Engineer: How does an antibody grip a site that mixes an acidic loop, exposed arginines and a small hydrophobic patch? The target is S-adenosylmethionine decarboxylase from Actinomycetota.

Target: MLSHGRPPSSDTNAVYGRHLMLRLGDVENGRSLDCPEAIEQYLTGLVTGIGMRILDGPHVSTEDSDPARYGHSGVVVLYESHAAVHTYPLMRAMFLDVFSCKSFDVADVVRITAAAFGSFRIVETNVLDRGTHWSTDAESELAAWHADR

Starting Fv: VH: DVQLQESGPSLVKPSQTLSLTCSVTGDSKTKRFLSWIRKFPGNRLEYMGFVSRNGRQYYNPSLKSRISITRDTSKNQYYLDLNSVTTEDTATYYCANSLLSYWGQGTLVTVSA VL: DIVLTQSPATLSVTPGNSVSLSCRASQSIGDDLHWYQQKSHESPRLLIKYADELMSGIPSRFSGSGSGTDFTLSINSVETEDFGMYFCQQLDQMMQTFGGGTKLEIK

Co-folded model of the target and the binder:
Amino acid sequence: MLSHGRPPSSDTNAVYGRHLMLRLGDVENGRSLDCPEAIEQYLTGLVTGIGMRILDGPHVSTEDSDPARYGHSGVVVLYESHAAVHTYPLMRAMFLDVFSCKSFDVADVVRITAAAFGSFRIVETNVLDRGTHWSTDAESELAAWHADR
Amino acid sequence: DVQLQESGPSLVKPSQTLSLTCSVTGDSKTKRFLSWIRKFPGNRLEYMGFVSRNGRQYYNPSLKSRISITRDTSKNQYYLDLNSVTTEDTATYYCANSLLSYWGQGTLVTVSA
Amino acid sequence: DIVLTQSPATLSVTPGNSVSLSCRASQSIGDDLHWYQQKSHESPRLLIKYADELMSGIPSRFSGSGSGTDFTLSINSVETEDFGMYFCQQLDQMMQTFGGGTKLEIK
């Protein structure tokens, strides 16, 4: 078996970025879940609070065609990638999505989110390292793909 | 601005079907769900149900199978049918377009022999 | 199911005095409590959403408070235009629940 000599990529320094995905339930502050302006302020405060810079947004849209889907969706584009949130006031639930090539602490994300929305239950947590071998493999893979065509 | 206007008979006999129309005028209101709410003579409010933009319906269990809420997207109109009415169905009926805003003027329906 | 109990059923007040109207939920509902006013011959009007957020255009003499099960609508220095019915409301994805109402009338 060929040994590559490289440790498995489990360090944020070894990958393009980190993708945090949260689902929150029993969210205390329904007012903030139901306020596009509060969501914009939250996204701004969150991303600057974890050391990111805004490239575009926040932008918030409202879906009100059916009570089962009633909610707001916000997104902000970062120099470091993006953050997005979906709130469902009638279910007292929200989804949060932060993808960044710059390091950030999940605990800070949770703390800043609690400051904006009050207490909540964390229903789902996923943290993924994305883009292993990004600077080396992506360029080579793209070149090989183009050469094959 | 949104305007909602209820219309239909003001007097219905017991055992008949009460049928009301909600006409929505103004911007893009066919893109929202529409609810029916009624207020009884003692000032008690009762949520009756809704129809979503895509036609999905929900009815208050207290009304069971007596109620139907439907829509006609081409006319921006919504309909309430309440079967087998009794004098206890005498109320002012409102349509509402959204969770917390945009109530119609209301229409009084009396159920009397 | 959630039951909202409003008290008192009728509240008589001399204009200029202040009043508080109570709404109690049968179980905790967080801040999911909204207040409506209905004057004679008018449609209900939303005064306050999420317990304490005063709607645009509503006079500042109105305020809301509470969380969980106990909620209060307060009116400082009641004016003659304030007489009428007051309802509390709770929302979920399928149903809306209303309290029985409080009639505010002139003493």

Analyst: It must suit each charge locally while covering the nonpolar surface between them. The structures and binding effects here may be plausible, but they are computed, not measured. Numbering is sequential along each chain. Binder residues carry HC or LC for heavy or light chain; the others are the target's. Each mutant is compared with the reference, the best design so far.

Engineer: What does HC R53Q do? The arginine lies against target S65, and their backbones share a hydrogen bond.

Analyst: Predicted affinity is essentially unchanged, so the starting design remains the reference. Glutamine keeps both interactions, suggesting that the positive charge adds little.

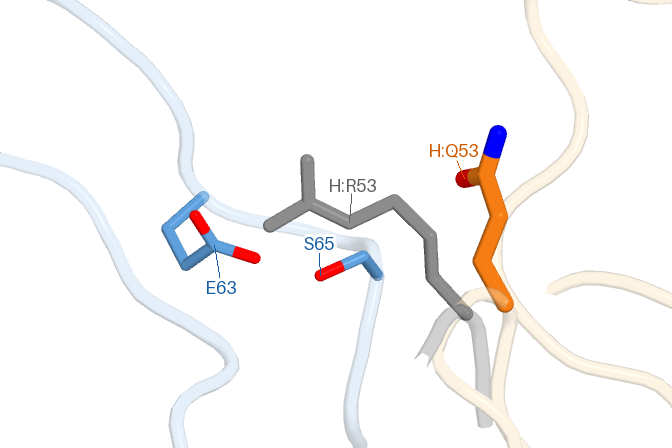
HC R53Q beside target E63 and S65, with the old side chain gray, the new one orange and target residues blue. Each close-up shows one of several predicted models, with close polar atoms joined by dashes; the description keeps to bonds found in a majority of the models.

Engineer: And HC R53Y, at that same contact with S65?

Analyst: Predicted affinity is higher, and this becomes the reference. The contacts stay the same, so they don't explain the gain, though a flat ring may cover the loop better than a flexible chain.

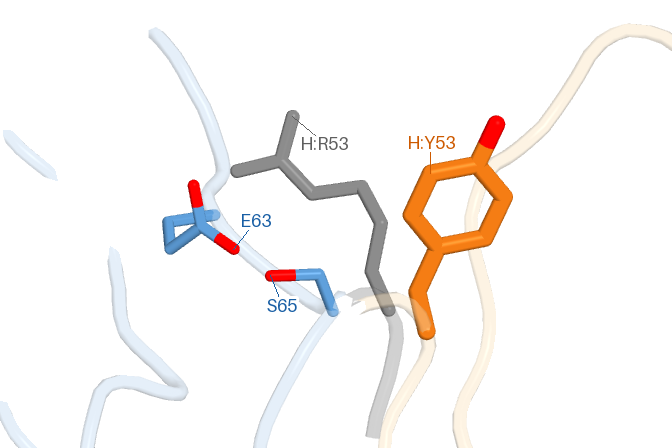
HC R53Y with target E63 and S65.

Engineer: What about LC I29L with LC Y50K? The isoleucine grazes target R92, while the tyrosine rests on G30, R31 and D34 and hydrogen-bonds to D34.

Analyst: This is expected to be a much weaker binder, and the reference stays. No reliable bound structure emerges. Losing the ring and placing lysine near R31 could both hurt, but LC I29L may contribute.

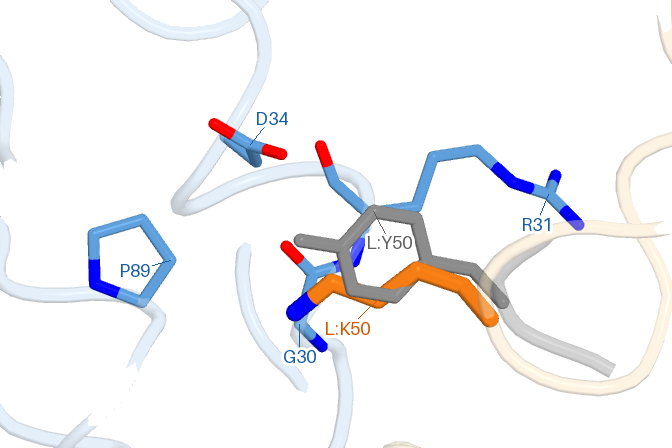
LC Y50K laid onto the reference pose, with target G30, R31, D34 and P89.

Engineer: Suppose we combine HC S52N, LC D31T and LC Y50D. The serine touches target D66, the aspartate hydrogen-bonds to the backbone at E28, G30 and R31, and the tyrosine meets G30, R31 and D34.

Analyst: The predicted effect is strongly negative, so none is kept. The binding geometry is uncertain. Neighboring LC anchors change together, and an aspartate near target D34 could be repelled, but no single cause is isolated.

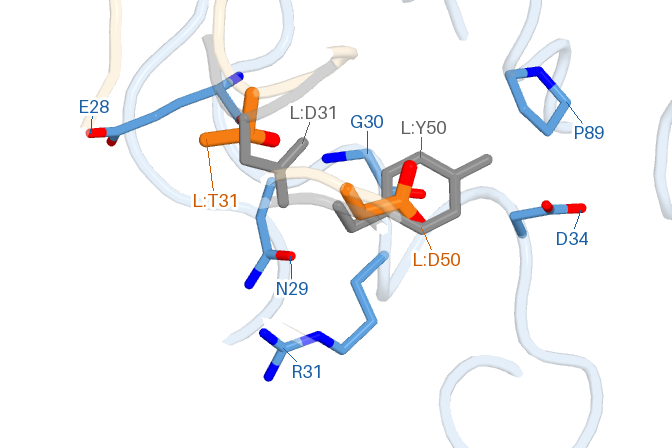
LC D31T and LC Y50D laid onto the reference pose, with target E28, N29, G30, R31, D34 and P89.

Engineer: How about HC Y53R, LC S28R and LC D92Q? The old residues respectively contact target S65, make a backbone hydrogen bond with R92, and brush L90.

Analyst: Predicted affinity is far lower, and the reference holds. The complex cannot be placed with confidence. The starting design accommodates HC R53, so suspicion falls on the LC mutations, which make the surface near target R92 more positive.

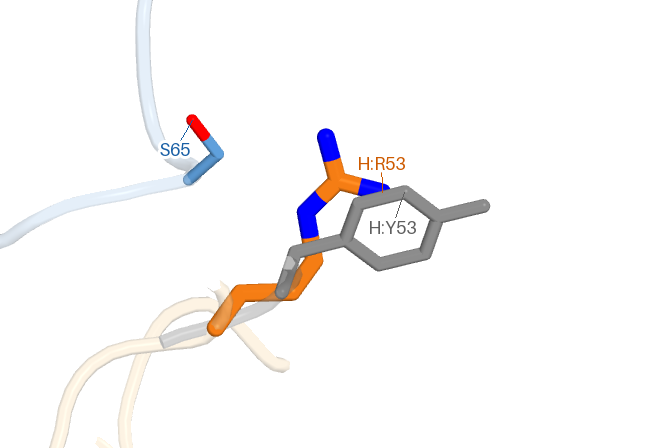
HC Y53R with target S65.

Engineer: What happens with HC R32L and LC D32S? The arginine forms a salt bridge with target D64, and the aspartate has no consistent partner.

Analyst: The pair is expected to be a stronger binder and becomes the reference. Leucine sits against D64 and serine lightly meets G30 and R92, while HC F33 loses its packing with S65, and LC D31 with G30. An exposed salt bridge may be worth little, or removing an unpaired charge may ease desolvation; the credit is unresolved.

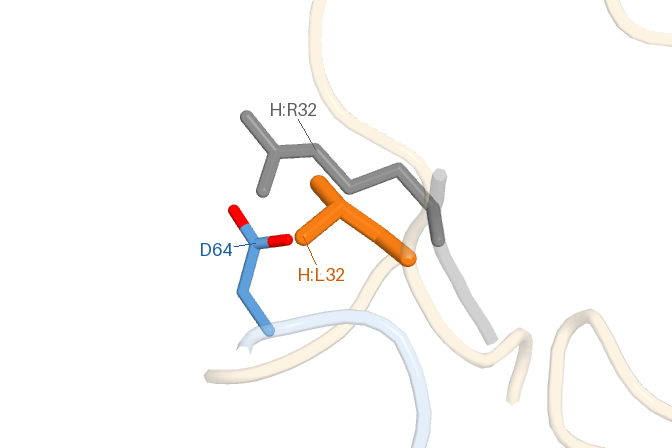
HC R32L with target D64.

Engineer: Take HC F50N, HC L99R and LC G30R together. The phenylalanine covers target P67, the leucine skims Y70 and L90, and the glycine just reaches E28 and R92.

Analyst: Predicted affinity is much lower, so we retain the reference. HC R99 gains a salt bridge with D34, but HC N50 hardly reaches P67 and LC R30 presses against the like-charged R92. The backbone hydrogen bonds from LC S28 to R92 and LC D31 to E28 vanish, as does LC L91's contact with L90. These costs probably outweigh the new charge pair.

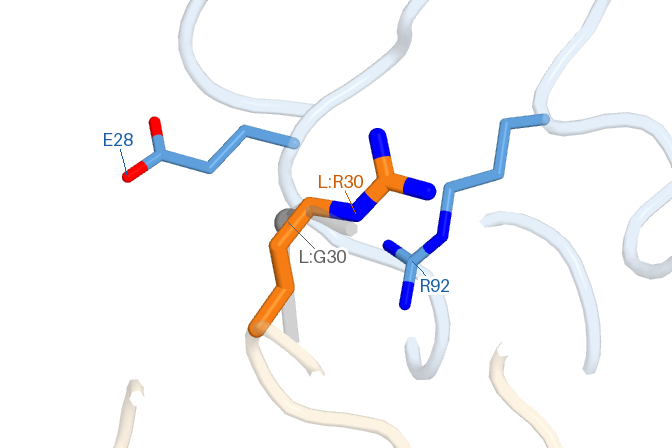
LC G30R with target E28 and R92.

Engineer: What if LC G30R, near target E28 and R92, is paired with HC S52A, where serine touches D66?

Analyst: The predicted effect is negative, and neither is adopted. Alanine still contacts D66, and HC F33 gains contacts with D64 and S65. However, LC R30 sits against R92 and the same LC backbone bonds disappear, a likely source of the loss.

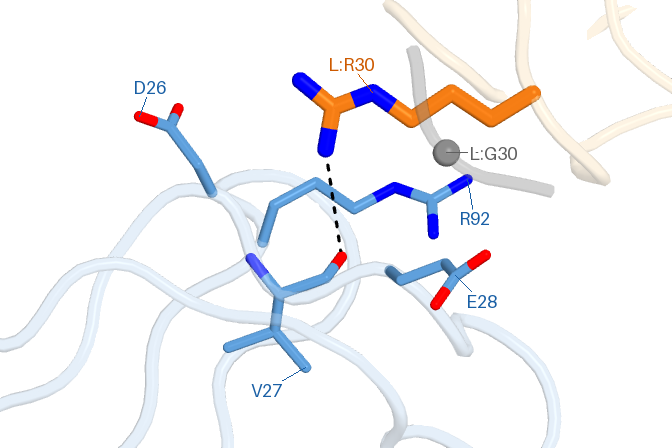
LC G30R with target D26, V27, E28 and R92.

Engineer: What about LC Y50F alone? Tyrosine lies across target G30, R31 and D34, with a backbone hydrogen bond involving R31 and a side-chain one to D34.

Analyst: This is expected to be a far weaker binder, leaving the reference in place. There is no trustworthy model of the complex. Since only the hydroxyl is removed, its bond to D34 appears central, consistent with the lysine and aspartate mutants.

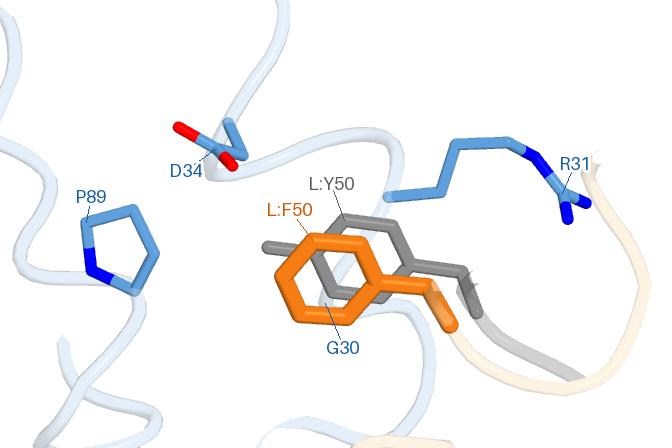
LC Y50F laid onto the reference pose, with target G30, R31, D34 and P89.

Engineer: And LC E53A, where glutamate makes only glancing contact with target R31?

Analyst: The predicted effect is neutral, and the reference keeps its glutamate. Alanine nestles against R31, so this charge seems dispensable, perhaps because LC D52 can also pair with that arginine.

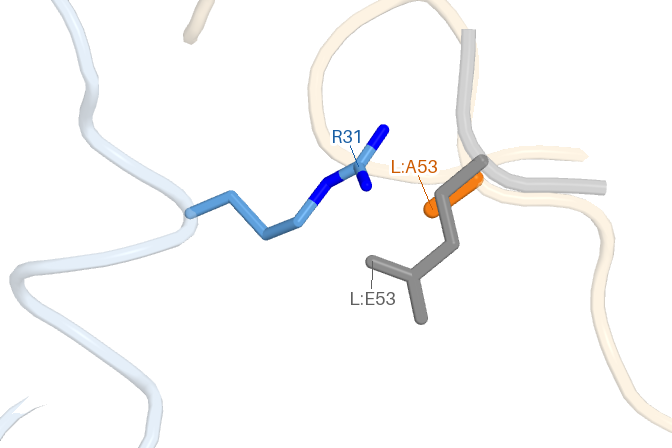
LC E53A with target R31.

Engineer: What does LC G30R do by itself, replacing the glycine that skirts target E28 and R92?

Analyst: Predicted affinity is sharply lower, so glycine stays. LC D31 gains a salt bridge and LC S32 a hydrogen bond with R92, yet the backbone bonds of LC S28 and LC D31 are lost again. This mutation is damaging enough alone, probably because a bulky cation beside R92 disturbs the loop's fit.

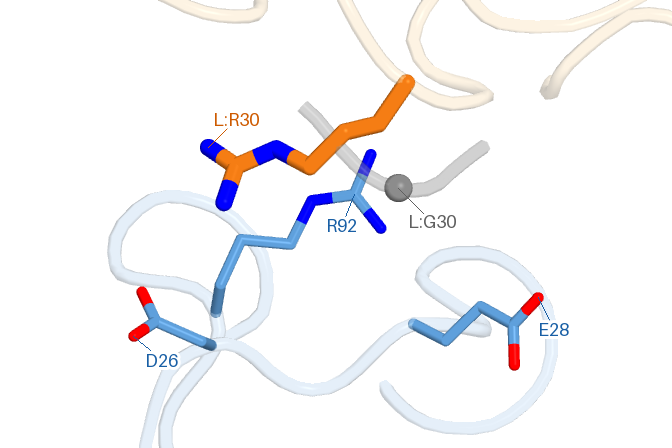
LC G30R with target D26, E28 and R92.

Engineer: Consider HC F50W, HC S52R and HC R56H. Phenylalanine contacts target P67, serine contacts D66, and arginine forms a salt bridge with D66 while lying near R69.

Analyst: The predicted effect is heavily negative, and the reference is unchanged. Tryptophan retains P67, and HC R52 takes over the D66 bridge, also near R69. Histidine has no lasting contact, and HC Y53 loses its backbone bond to S65. Relocating the charge may crowd the loop, although the mutations cannot be separated.

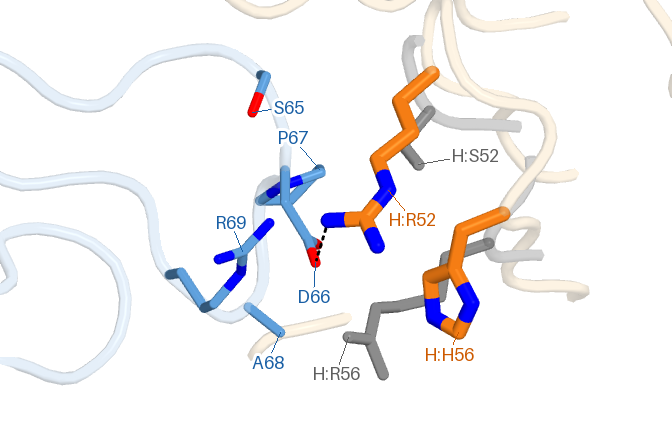
HC S52R and HC R56H with target S65, D66, P67, A68 and R69.

Engineer: How do HC L32I, HC L99P and LC L91W fare? The leucines respectively touch target D64, graze Y70 and L90, and rest against L90.

Analyst: Predicted affinity is higher, and all three enter the reference. Proline settles against Y70 and L90, tryptophan spans P67 and L90, and HC F33 regains S65. Isoleucine only brushes D64 and S65. Fuller coverage of the hydrophobic patch is the likely benefit, but it belongs to the combination.

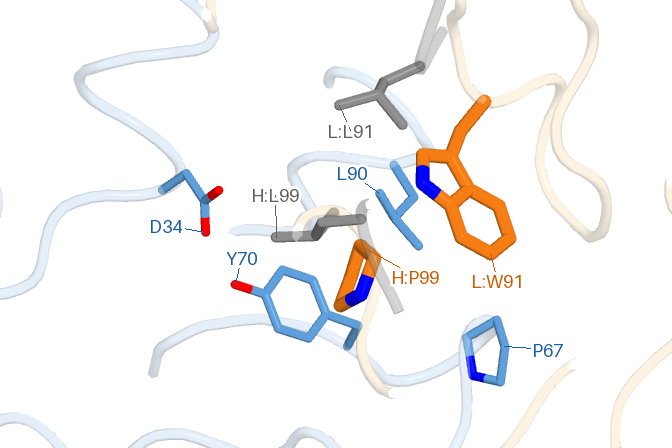
HC L99P and LC L91W with target D34, P67, Y70 and L90.

Engineer: What about HC S52A with LC M95P? Serine meets target D66, while methionine has no persistent target contact.

Analyst: This mutant is expected to be a much weaker binder and is set aside. Its placement on the target is unreliable. Alanine keeps the D66 contact in another mutant, so proline may be distorting the loop that carries LC W91, though that is unproven.

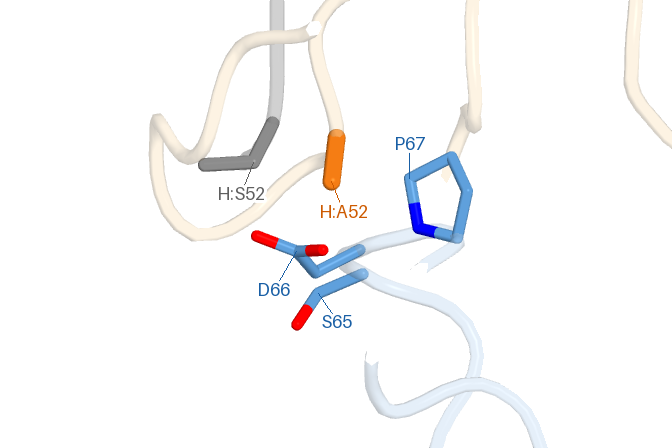
HC S52A laid onto the reference pose, with target S65, D66 and P67.

Engineer: Suppose we make HC S52A, HC N54D and LC G30R. Serine touches target D66, asparagine has no regular partner, and glycine borders E28 and R92.

Analyst: Predicted affinity is far lower, so none carries forward. Alanine keeps its contact, and HC D54 pairs with R69 but approaches the like-charged D66. LC R30 abuts R92, which gains salt bridges with LC D31 and LC D92 but loses its bond with LC S28. HC P99 leaves Y70 and L90, suggesting that the new polar contacts come at the expense of overall fit.

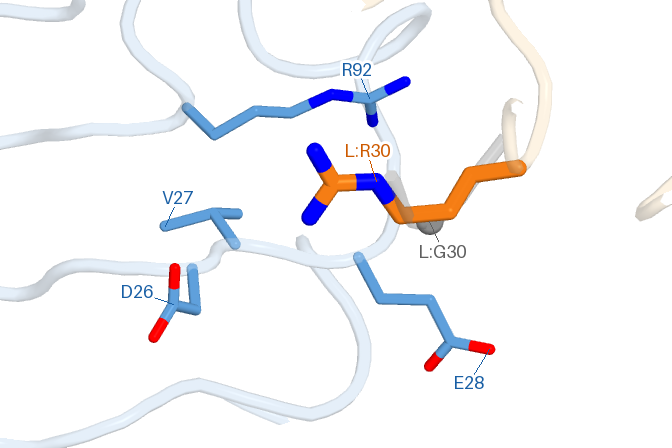
LC G30R with target D26, V27, E28 and R92.

Engineer: And HC R56Y with LC S32Y? The arginine has its salt bridge to target D66, and the serine lies against R92.

Analyst: The predicted effect is strongly negative, and the reference stands. HC Y56 touches D66 without the charge pairing. LC Y32 reaches G30, P89 and R92 and hydrogen-bonds to the P89 backbone, but HC P99 loses Y70 and L90, and HC F33 loses S65. The missing bridge, a ring wedging the partners apart, or both could be responsible.

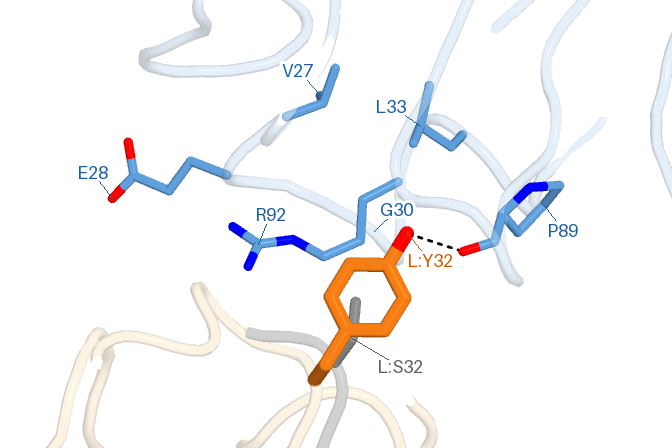
LC S32Y with target V27, E28, G30, L33, P89 and R92.

Engineer: What do HC S52A and LC G30R do on this reference, where serine still meets target D66 and glycine flanks E28 and R92?

Analyst: The pair is expected to be a far weaker binder and is not retained. Alanine holds D66, and R92 again gains polar partners while facing LC R30. LC S28's backbone bond and HC P99's packing both go. Since this also happens with HC N54D present, that mutation isn't needed for the disruption, and LC G30R is the likelier cause.

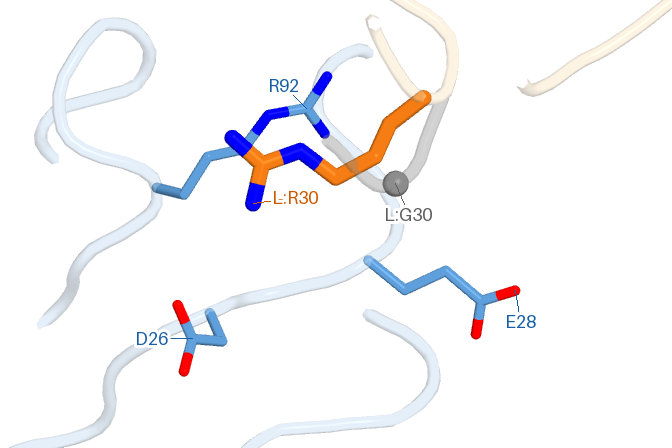
LC G30R with target D26, E28 and R92.

Engineer: Which design comes out best overall?

Analyst: The one with HC R32I, HC R53Y, HC L99P, LC D32S and LC L91W. Its predicted affinity is much higher than the starting design's, and its interface is modelled with confidence.

Final Fv: VH: DVQLQESGPSLVKPSQTLSLTCSVTGDSKTKIFLSWIRKFPGNRLEYMGFVSYNGRQYYNPSLKSRISITRDTSKNQYYLDLNSVTTEDTATYYCANSPLSYWGQGTLVTVSA VL: DIVLTQSPATLSVTPGNSVSLSCRASQSIGDSLHWYQQKSHESPRLLIKYADELMSGIPSRFSGSGSGTDFTLSINSVETEDFGMYFCQQWDQMMQTFGGGTKLEIK

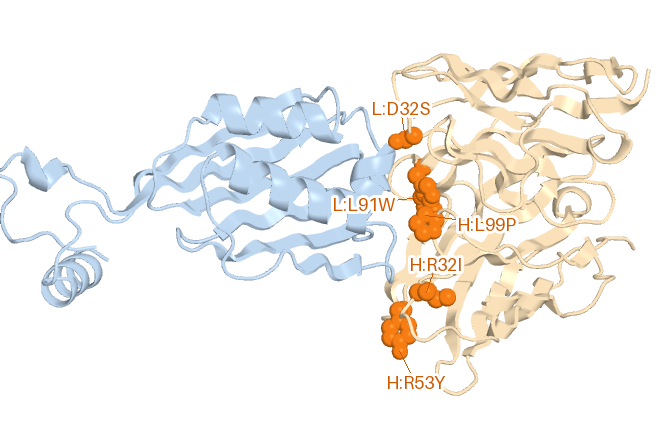
The whole final complex, with the target pale blue, the binder pale orange and side chains that differ from the start as orange spheres.

Engineer: So what does this target want from a binder?

Analyst: The predictions favor tyrosine at LC 50, its hydroxyl reaching target D34, with LC D31 bonding to the nearby backbone and LC D52 pairing with R31. Across the acidic loop, they favor aromatic HC F33, F50 and Y53, with small HC S52 and positive HC R56 facing D66, although only position 53 is tested alone. For target P67, Y70 and L90, they favor the nonpolar packing of HC P99 and LC W91, introduced alongside HC I32. Beside target R92, they favor small residues, LC G30 and LC S32. They argue against removing the LC Y50 hydroxyl, putting arginine at LC 30, or adding salt bridges at the cost of backbone hydrogen bonds and hydrophobic packing.